Client: The target is an ArsR family transcriptional regulator from Methanomicrobiales. The site mixes hydrophobic side chains with charged ones and exposed backbone. How does a nanobody cover the greasy parts while satisfying polar groups that would otherwise bond to water?

The target sequence is: MTDKIRGDAKSYGLPPEIESSLQKSGGIDGIVSKMPDEDTIGQICTLHHVLSDQNRMKILLMLSKQQLCVCVIRTVLDIADSKLSYHLSVLKENGLIFGEQQGNWIIYSLTDKGRALLP

The starting nanobody is: QLQLVESGGGLVQAGGSLRLSCTASGRLLIMGWFRQGPGKEREFVAWIGLLLGNTYYADSVKGRFTISRDNAKNTLYLQMNSLKSEDTAVYYCAALGPNDRGGLEDASSWGKGTRVTVSS

The predicted pose of the binder on its target:
Amino acid sequence: MTDKIRGDAKSYGLPPEIESSLQKSGGIDGIVSKMPDEDTIGQICTLHHVLSDQNRMKILLMLSKQQLCVCVIRTVLDIADSKLSYHLSVLKENGLIFGEQQGNWIIYSLTDKGRALLP
Amino acid sequence: QLQLVESGGGLVQAGGSLRLSCTASGRLLIMGWFRQGPGKEREFVAWIGLLLGNTYYADSVKGRFTISRDNAKNTLYLQMNSLKSEDTAVYYCAALGPNDRGGLEDASSWGKGTRVTVSS
């Protein structure tokens, strides 16, 4: 006789606490049915990739405290203007920040989406 | 597509408590509450981020209201304590997904609302 039950290997191969939790939540099928689809997972992955850059993270952390003009952001980061423009574009395209024209200034603010992704 | 169903509204005396619920289908980044009082514009109340569990509250409700989510039931809650007459409003549930732009106030998915009346 092979080990216990091949058709029910999950029950015999799992710690009792895990098995109990699974039974209450609908088993493996319950886990699978609660997962997002592949497109949604891909979108979440894209957002985390955007957050993995130190300059973009610094921009988001500064904006979590207050809205700022480009001039202040540039001064704090001390990077080339073209690199700053690229990073702001990536953050804006992903809906994490938005900019508003106020006179001669562009004022950037963190969106709720951006805030929801910061610790 | 995405469905949001609020419940739990009602009539309550000032100083009392009430708990609102909102059920949602699908995967979301943020769920939250707005309210619209008589003759007023819709205003933000609270949201919760669904990945990190971080919360954000309007100043007018901070310390009195608590937003939470029960992942097992796919249900958003708003526990409202120390209610005031100013809290009288229709309360709306809103949700923001990964592809939505930026702000919860611009969410494409809203509930129909649940009425809360606070009597003095």

Consultant: We can compare variants, each against the best design so far, which I call the template. All structures and outcomes here are computed predictions, not measurements. Numbering is sequential along each chain and follows no antibody scheme.

Client: The first round makes the substitution L29V in the binder. How does it fare?

Consultant: It comes out behind in the prediction. Valine is shorter than leucine and branches nearer the backbone, but neither design can be placed reliably on the target, so contacts offer no explanation. The start remains the template.

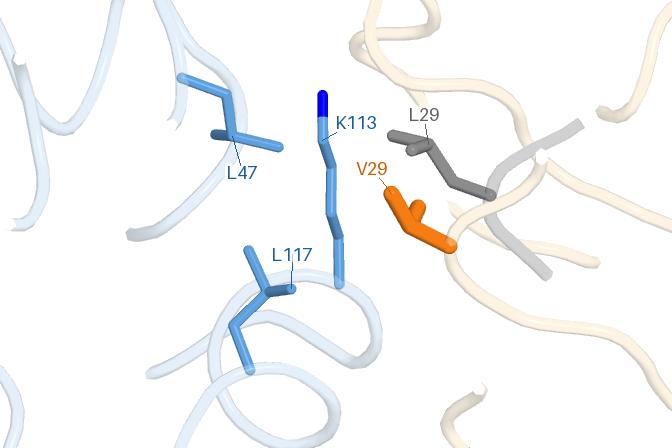
L29V, with the old side chain in gray, the new one in orange, and target Leu47, Lys113 and Leu117 in blue. Throughout, dashed lines are the polar contacts of just the one model drawn; a bond that most other predictions lack is treated as absent in the text.

Client: What about L52F?

Consultant: It is predicted to be helpful. Where the Leu52 design has no dependable placement, Phe52 rests against target Leu117, Leu118 and Pro119. A broad ring plausibly suits this nonpolar patch at the end of the target chain. Phe52 enters the template.

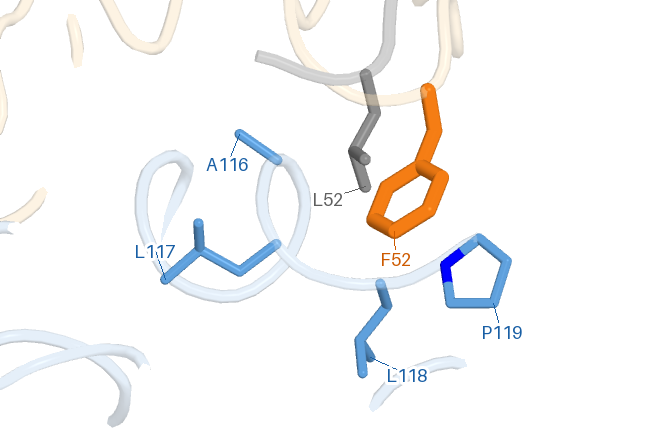
L52F beside target Ala116, Leu117, Leu118 and Pro119.

Client: And G102M together with L104F?

Consultant: The pair is expected to reduce affinity. In the template, the Gly102 backbone hydrogen-bonds to the backbone of target Asp112 and Lys113, and the Leu104 backbone also bonds to Asp112. With both replaced, the binder's position becomes uncertain. Neither substitution can be blamed alone, and neither is kept.

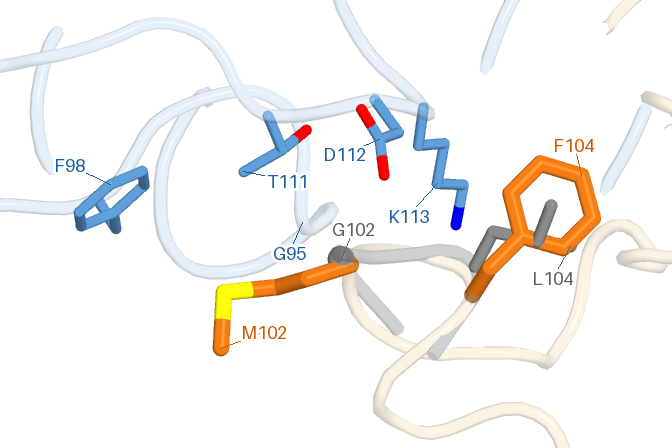
G102M and L104F with target Gly95, Phe98, Thr111, Asp112 and Lys113.

Client: What does R101M do?

Consultant: Predicted affinity is about the same. Binder Arg101 hydrogen-bonds to the backbone of target Lys92 and Glu93, whereas methionine lies against target Asn94 and Gly95. Packing appears to be a fair exchange for those bonds, and the template keeps arginine.

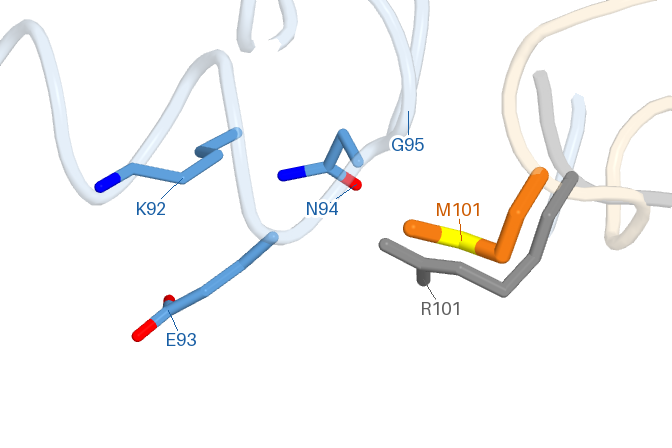
R101M near target Lys92, Glu93, Asn94 and Gly95.

Client: How about L104P?

Consultant: It is predicted to be very harmful. Binder Leu104 bonds to target Asp112 through its backbone, and the proline variant yields no trustworthy complex. Proline lacks an amide hydrogen and restricts the backbone, and either feature could upset this loop. Leucine stays.

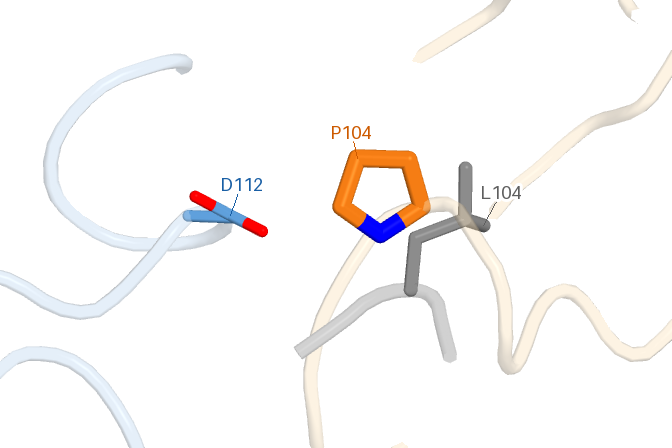
L104P beside target Asp112.

Client: What happens with G102S?

Consultant: The variant is expected to be a weaker binder and is set aside. Binder Gly102 pairs with the backbone of target Asp112 and Lys113, but with serine the docking is unresolved. This template may accommodate a side chain there poorly, though no reliable contacts show why.

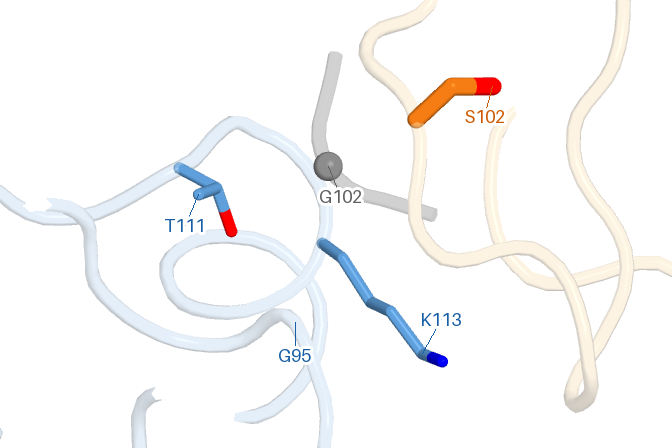
G102S laid onto the earlier design's pose, with target Gly95, Thr111 and Lys113.

Client: What comes of P98W?

Consultant: It is expected to enhance affinity. Binder Pro98 touches target Thr40, Gln43 and Ile44. Tryptophan reaches Ile44, Leu47, His48 and Leu117 while retaining a backbone hydrogen bond to target Lys113, so its large ring probably buries more hydrophobic surface between the helices. Elsewhere, binder Arg27 loses contact with target Ile44, and binder Arg101 loses its bonds to target Lys92 and Glu93. Trp98 is carried forward despite those losses.

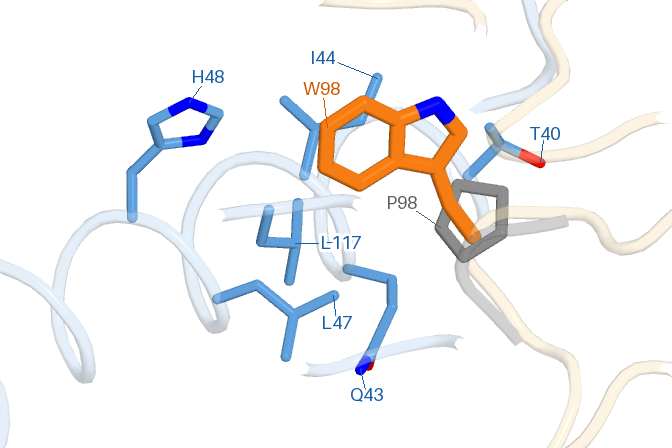
P98W among target Thr40, Gln43, Ile44, Leu47, His48 and Leu117.

Client: And G102S on this template?

Consultant: Now it is predicted to be harmless. Serine preserves the backbone bonds to target Asp112 and Lys113, and it leans on target Gly95 and Thr111 in place of glycine's hydrogen bond to Thr111. Perhaps binder Trp98 steadies the complex enough to tolerate it, a reminder that a substitution's effect can depend on its background. With no gain, Gly102 stays.

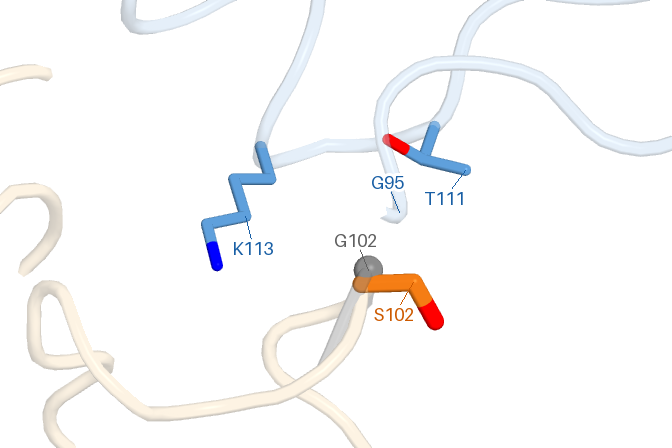
G102S with target Gly95, Thr111 and Lys113.

Client: How does F52I compare?

Consultant: Predicted affinity is lower, so Phe52 remains. Isoleucine meets the same target residues, Leu117, Leu118 and Pro119, but may cover them less well than a flat ring. Binder Leu29 gains contact with target Ala116, while binder Gly102 loses its bonds to target Thr111 and Asp112, which suggests a shift in how the nanobody sits.

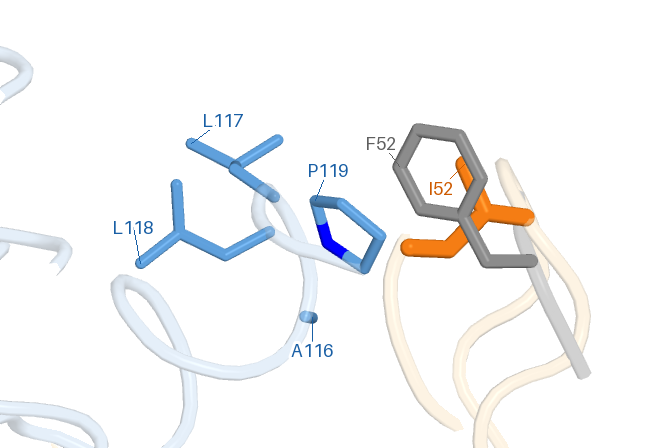
F52I beside target Ala116, Leu117, Leu118 and Pro119.

Client: What about R27Y?

Consultant: It comes out ahead in the prediction and becomes the template. Both side chains lie against target Pro36, so the contacts alone don't explain the gain. Aromatic rings often stack well on proline, which may be the reason.

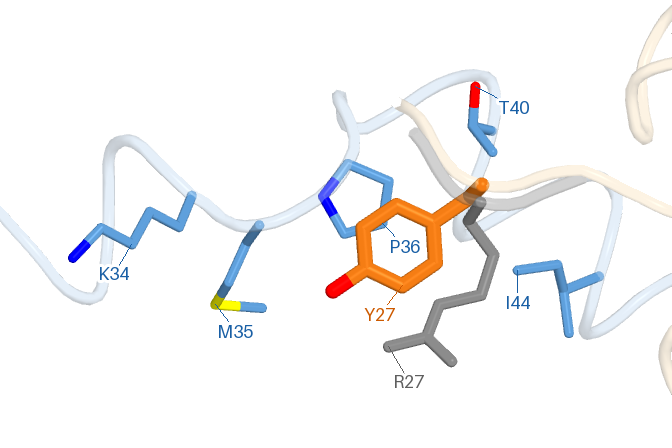
R27Y with target Lys34, Met35, Pro36, Thr40 and Ile44.

Client: What does G102P do?

Consultant: It leaves predicted affinity essentially unchanged. Like glycine, proline bonds to the backbone of target Asp112 and Lys113, and it adds contact with target Gly95 and Thr111. Since proline has no amide hydrogen to donate, those bonds presumably use its carbonyl oxygen. The template retains Gly102.

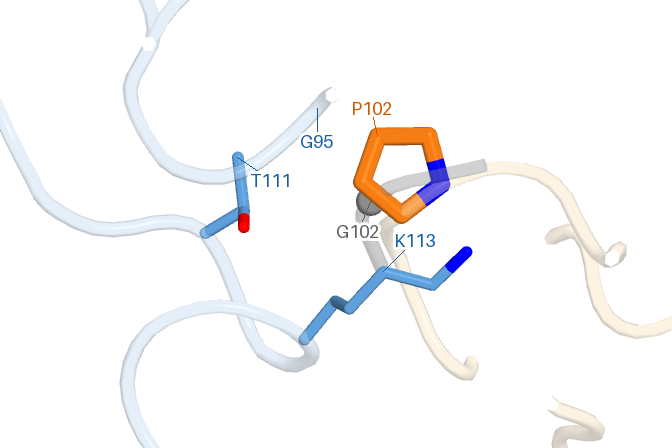
G102P near target Gly95, Thr111 and Lys113.

Client: This round combines Y27W and G103Y. What is the result?

Consultant: The variant is expected to be a stronger binder, and both substitutions are kept. Binder Trp27 maintains the contact with target Pro36, adds Met35, and hydrogen-bonds to the Lys34 backbone. Binder Gly103 only grazes target Asp112, whereas Tyr103 settles against target Phe98 and Thr111. A close approach between two negative charges, binder Glu105 and target Asp112, also disappears. Any of these could contribute, so neither substitution gets sole credit.

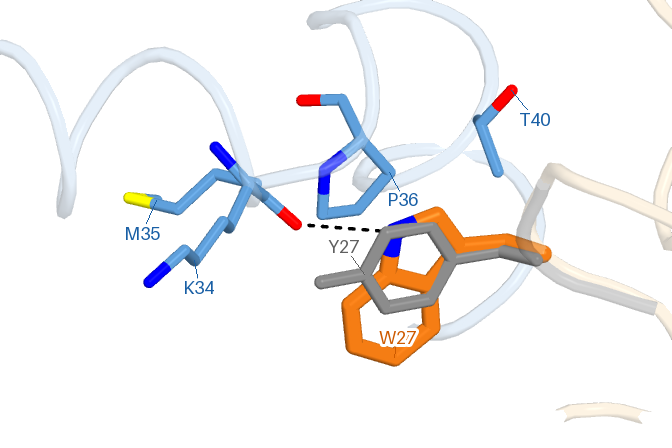
Y27W with target Lys34, Met35, Pro36 and Thr40.

Client: And I30M?

Consultant: It is predicted to be harmful. Either residue touches target Asp112 and Ala116, but with methionine, binder Trp47 loses its hydrogen bond to Asp112 and its packing against both. The longer side chain may displace a useful neighbor, so the cost appears away from the substituted position. Ile30 stays.

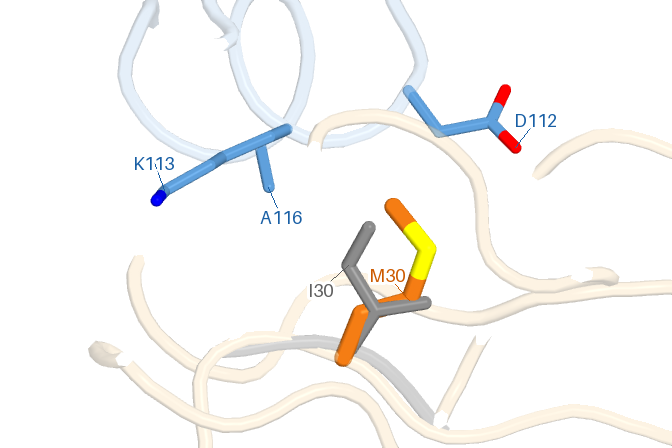
I30M beside target Asp112, Lys113 and Ala116.

Client: How does F52E fare?

Consultant: It is expected to reduce affinity and is dropped. Glutamate reaches only target Pro119, giving up the ring's contacts with Leu117 and Leu118. A carboxylate is costly to remove from water, and these leucines probably offer little in return.

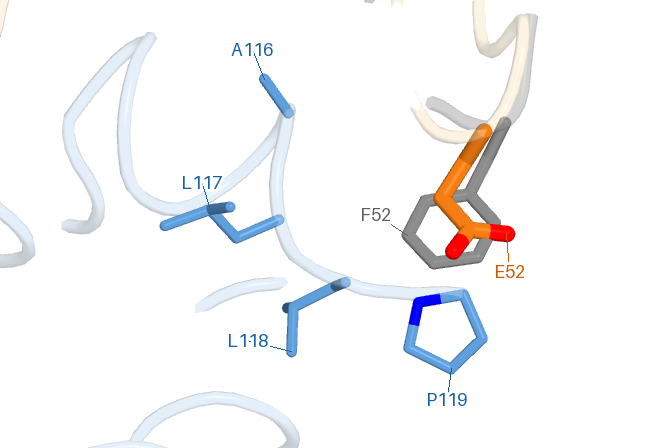
F52E with target Ala116, Leu117, Leu118 and Pro119.

Client: What happens with Y56F?

Consultant: It comes out level in the prediction. Both rings rest on target Arg115, suggesting that the hydroxyl contributes little. The template keeps Tyr56.

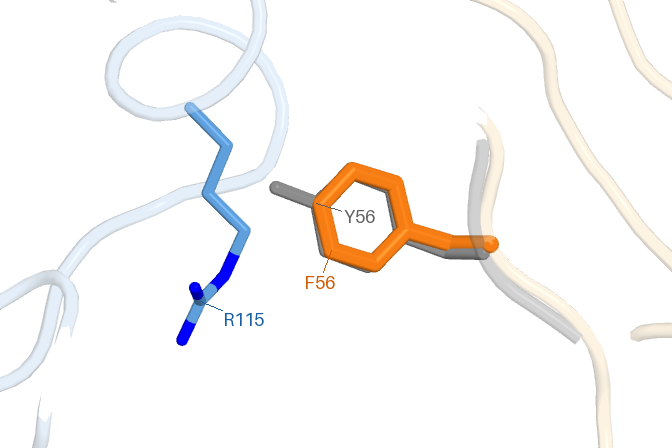
Y56F beside target Arg115.

Client: What about L104S?

Consultant: Predicted affinity is far lower, so Leu104 stays. Serine keeps the backbone bond to target Asp112 and even adds a side-chain hydrogen bond to it. Elsewhere, binder Leu29 gains contact with target Ala116, and binder Trp98 loses the contact it has in this template with target Thr40. These changes hardly explain so large a drop. Leucine may support the loop's own shape, which would also fit the proline result.

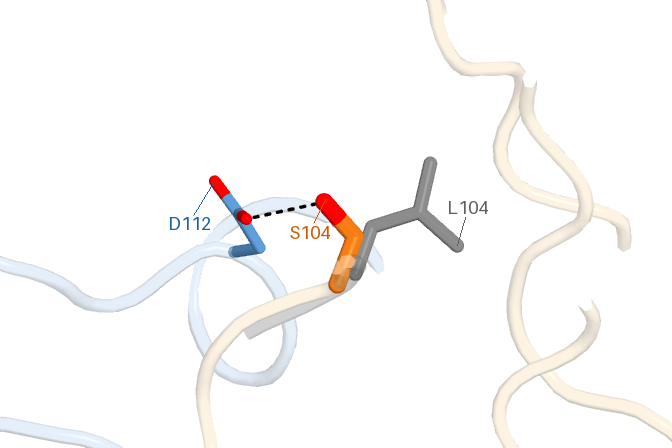
L104S near target Asp112.

Client: How does W98P compare?

Consultant: It comes out behind in the prediction. Proline holds on to target Thr40, Gln43 and Ile44 and the backbone bond to Lys113, but cannot reach Leu47, His48 or Leu117. Binder Trp27 picks up target Ile44, apparently without making up the difference. This agrees with the opposite substitution earlier, and Trp98 remains.

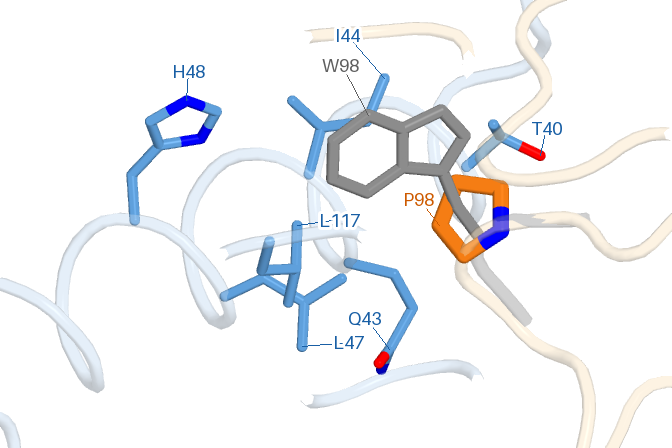
W98P among target Thr40, Gln43, Ile44, Leu47, His48 and Leu117.

Client: And Y103D?

Consultant: It is predicted to be harmless, with no gain. Aspartate gives up target Phe98, still touches Thr111, and contacts Asp112, bonding to its backbone while bringing like charges close. Binder Arg101 regains its bonds to target Lys92 and Glu93, and binder Gly102 loses its bond to Thr111. Gains and losses may cancel, so the ring seems dispensable, though Tyr103 stays.

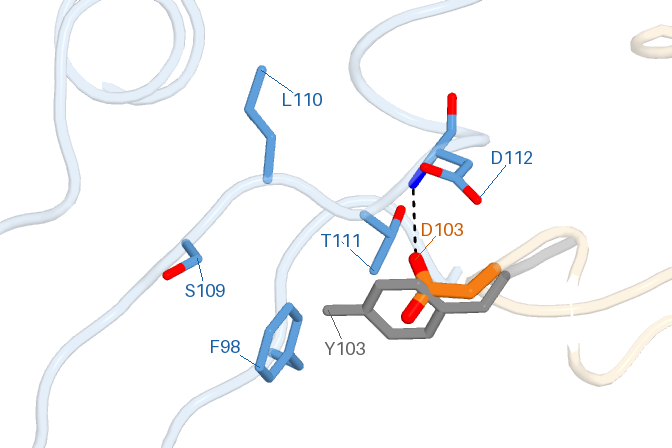
Y103D with target Phe98, Ser109, Leu110, Thr111 and Asp112.

Client: Which design is best overall?

Consultant: The one carrying R27W, L52F, P98W and G103Y relative to the start. It comes out far ahead of the start in the prediction, and its interface is modelled with confidence.

Its sequence is: QLQLVESGGGLVQAGGSLRLSCTASGWLLIMGWFRQGPGKEREFVAWIGLLFGNTYYADSVKGRFTISRDNAKNTLYLQMNSLKSEDTAVYYCAALGWNDRGYLEDASSWGKGTRVTVSS

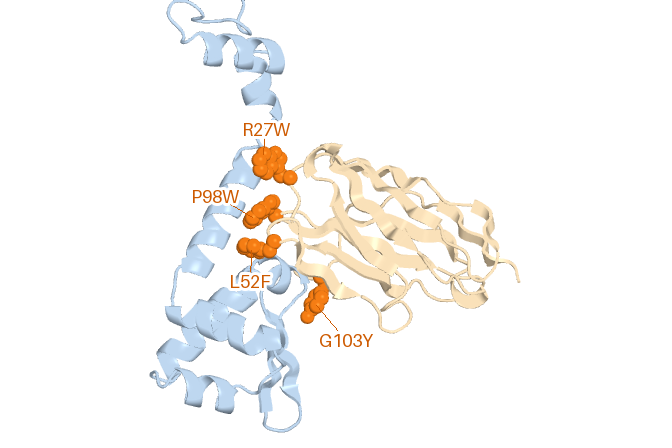
The whole final complex, with the target in pale blue, the binder in pale orange, and side chains that differ from the start as orange spheres.

Client: So what does this target want from a binder?

Consultant: The predictions favor large aromatic side chains on its nonpolar patches: Phe52 against target Leu117 through Pro119, Trp98 across target Ile44, Leu47, His48 and Leu117, and a ring at binder position 27 on target Pro36.

They also favor meeting the polar stretch from target Thr111 to Lys113 with backbone hydrogen bonds, supplied by binder Trp98, Asp100, Gly102 and Leu104. Leucine is preferred at 104, and isoleucine at 30, where it seems to let binder Trp47 reach target Asp112. There is more latitude at binder positions 56, 101 and 103, and at 102 once Trp98 is present.

The substitutions to avoid, by these predictions, are isoleucine or glutamate at 52, proline at 98, methionine at 30, and above all proline or serine at 104.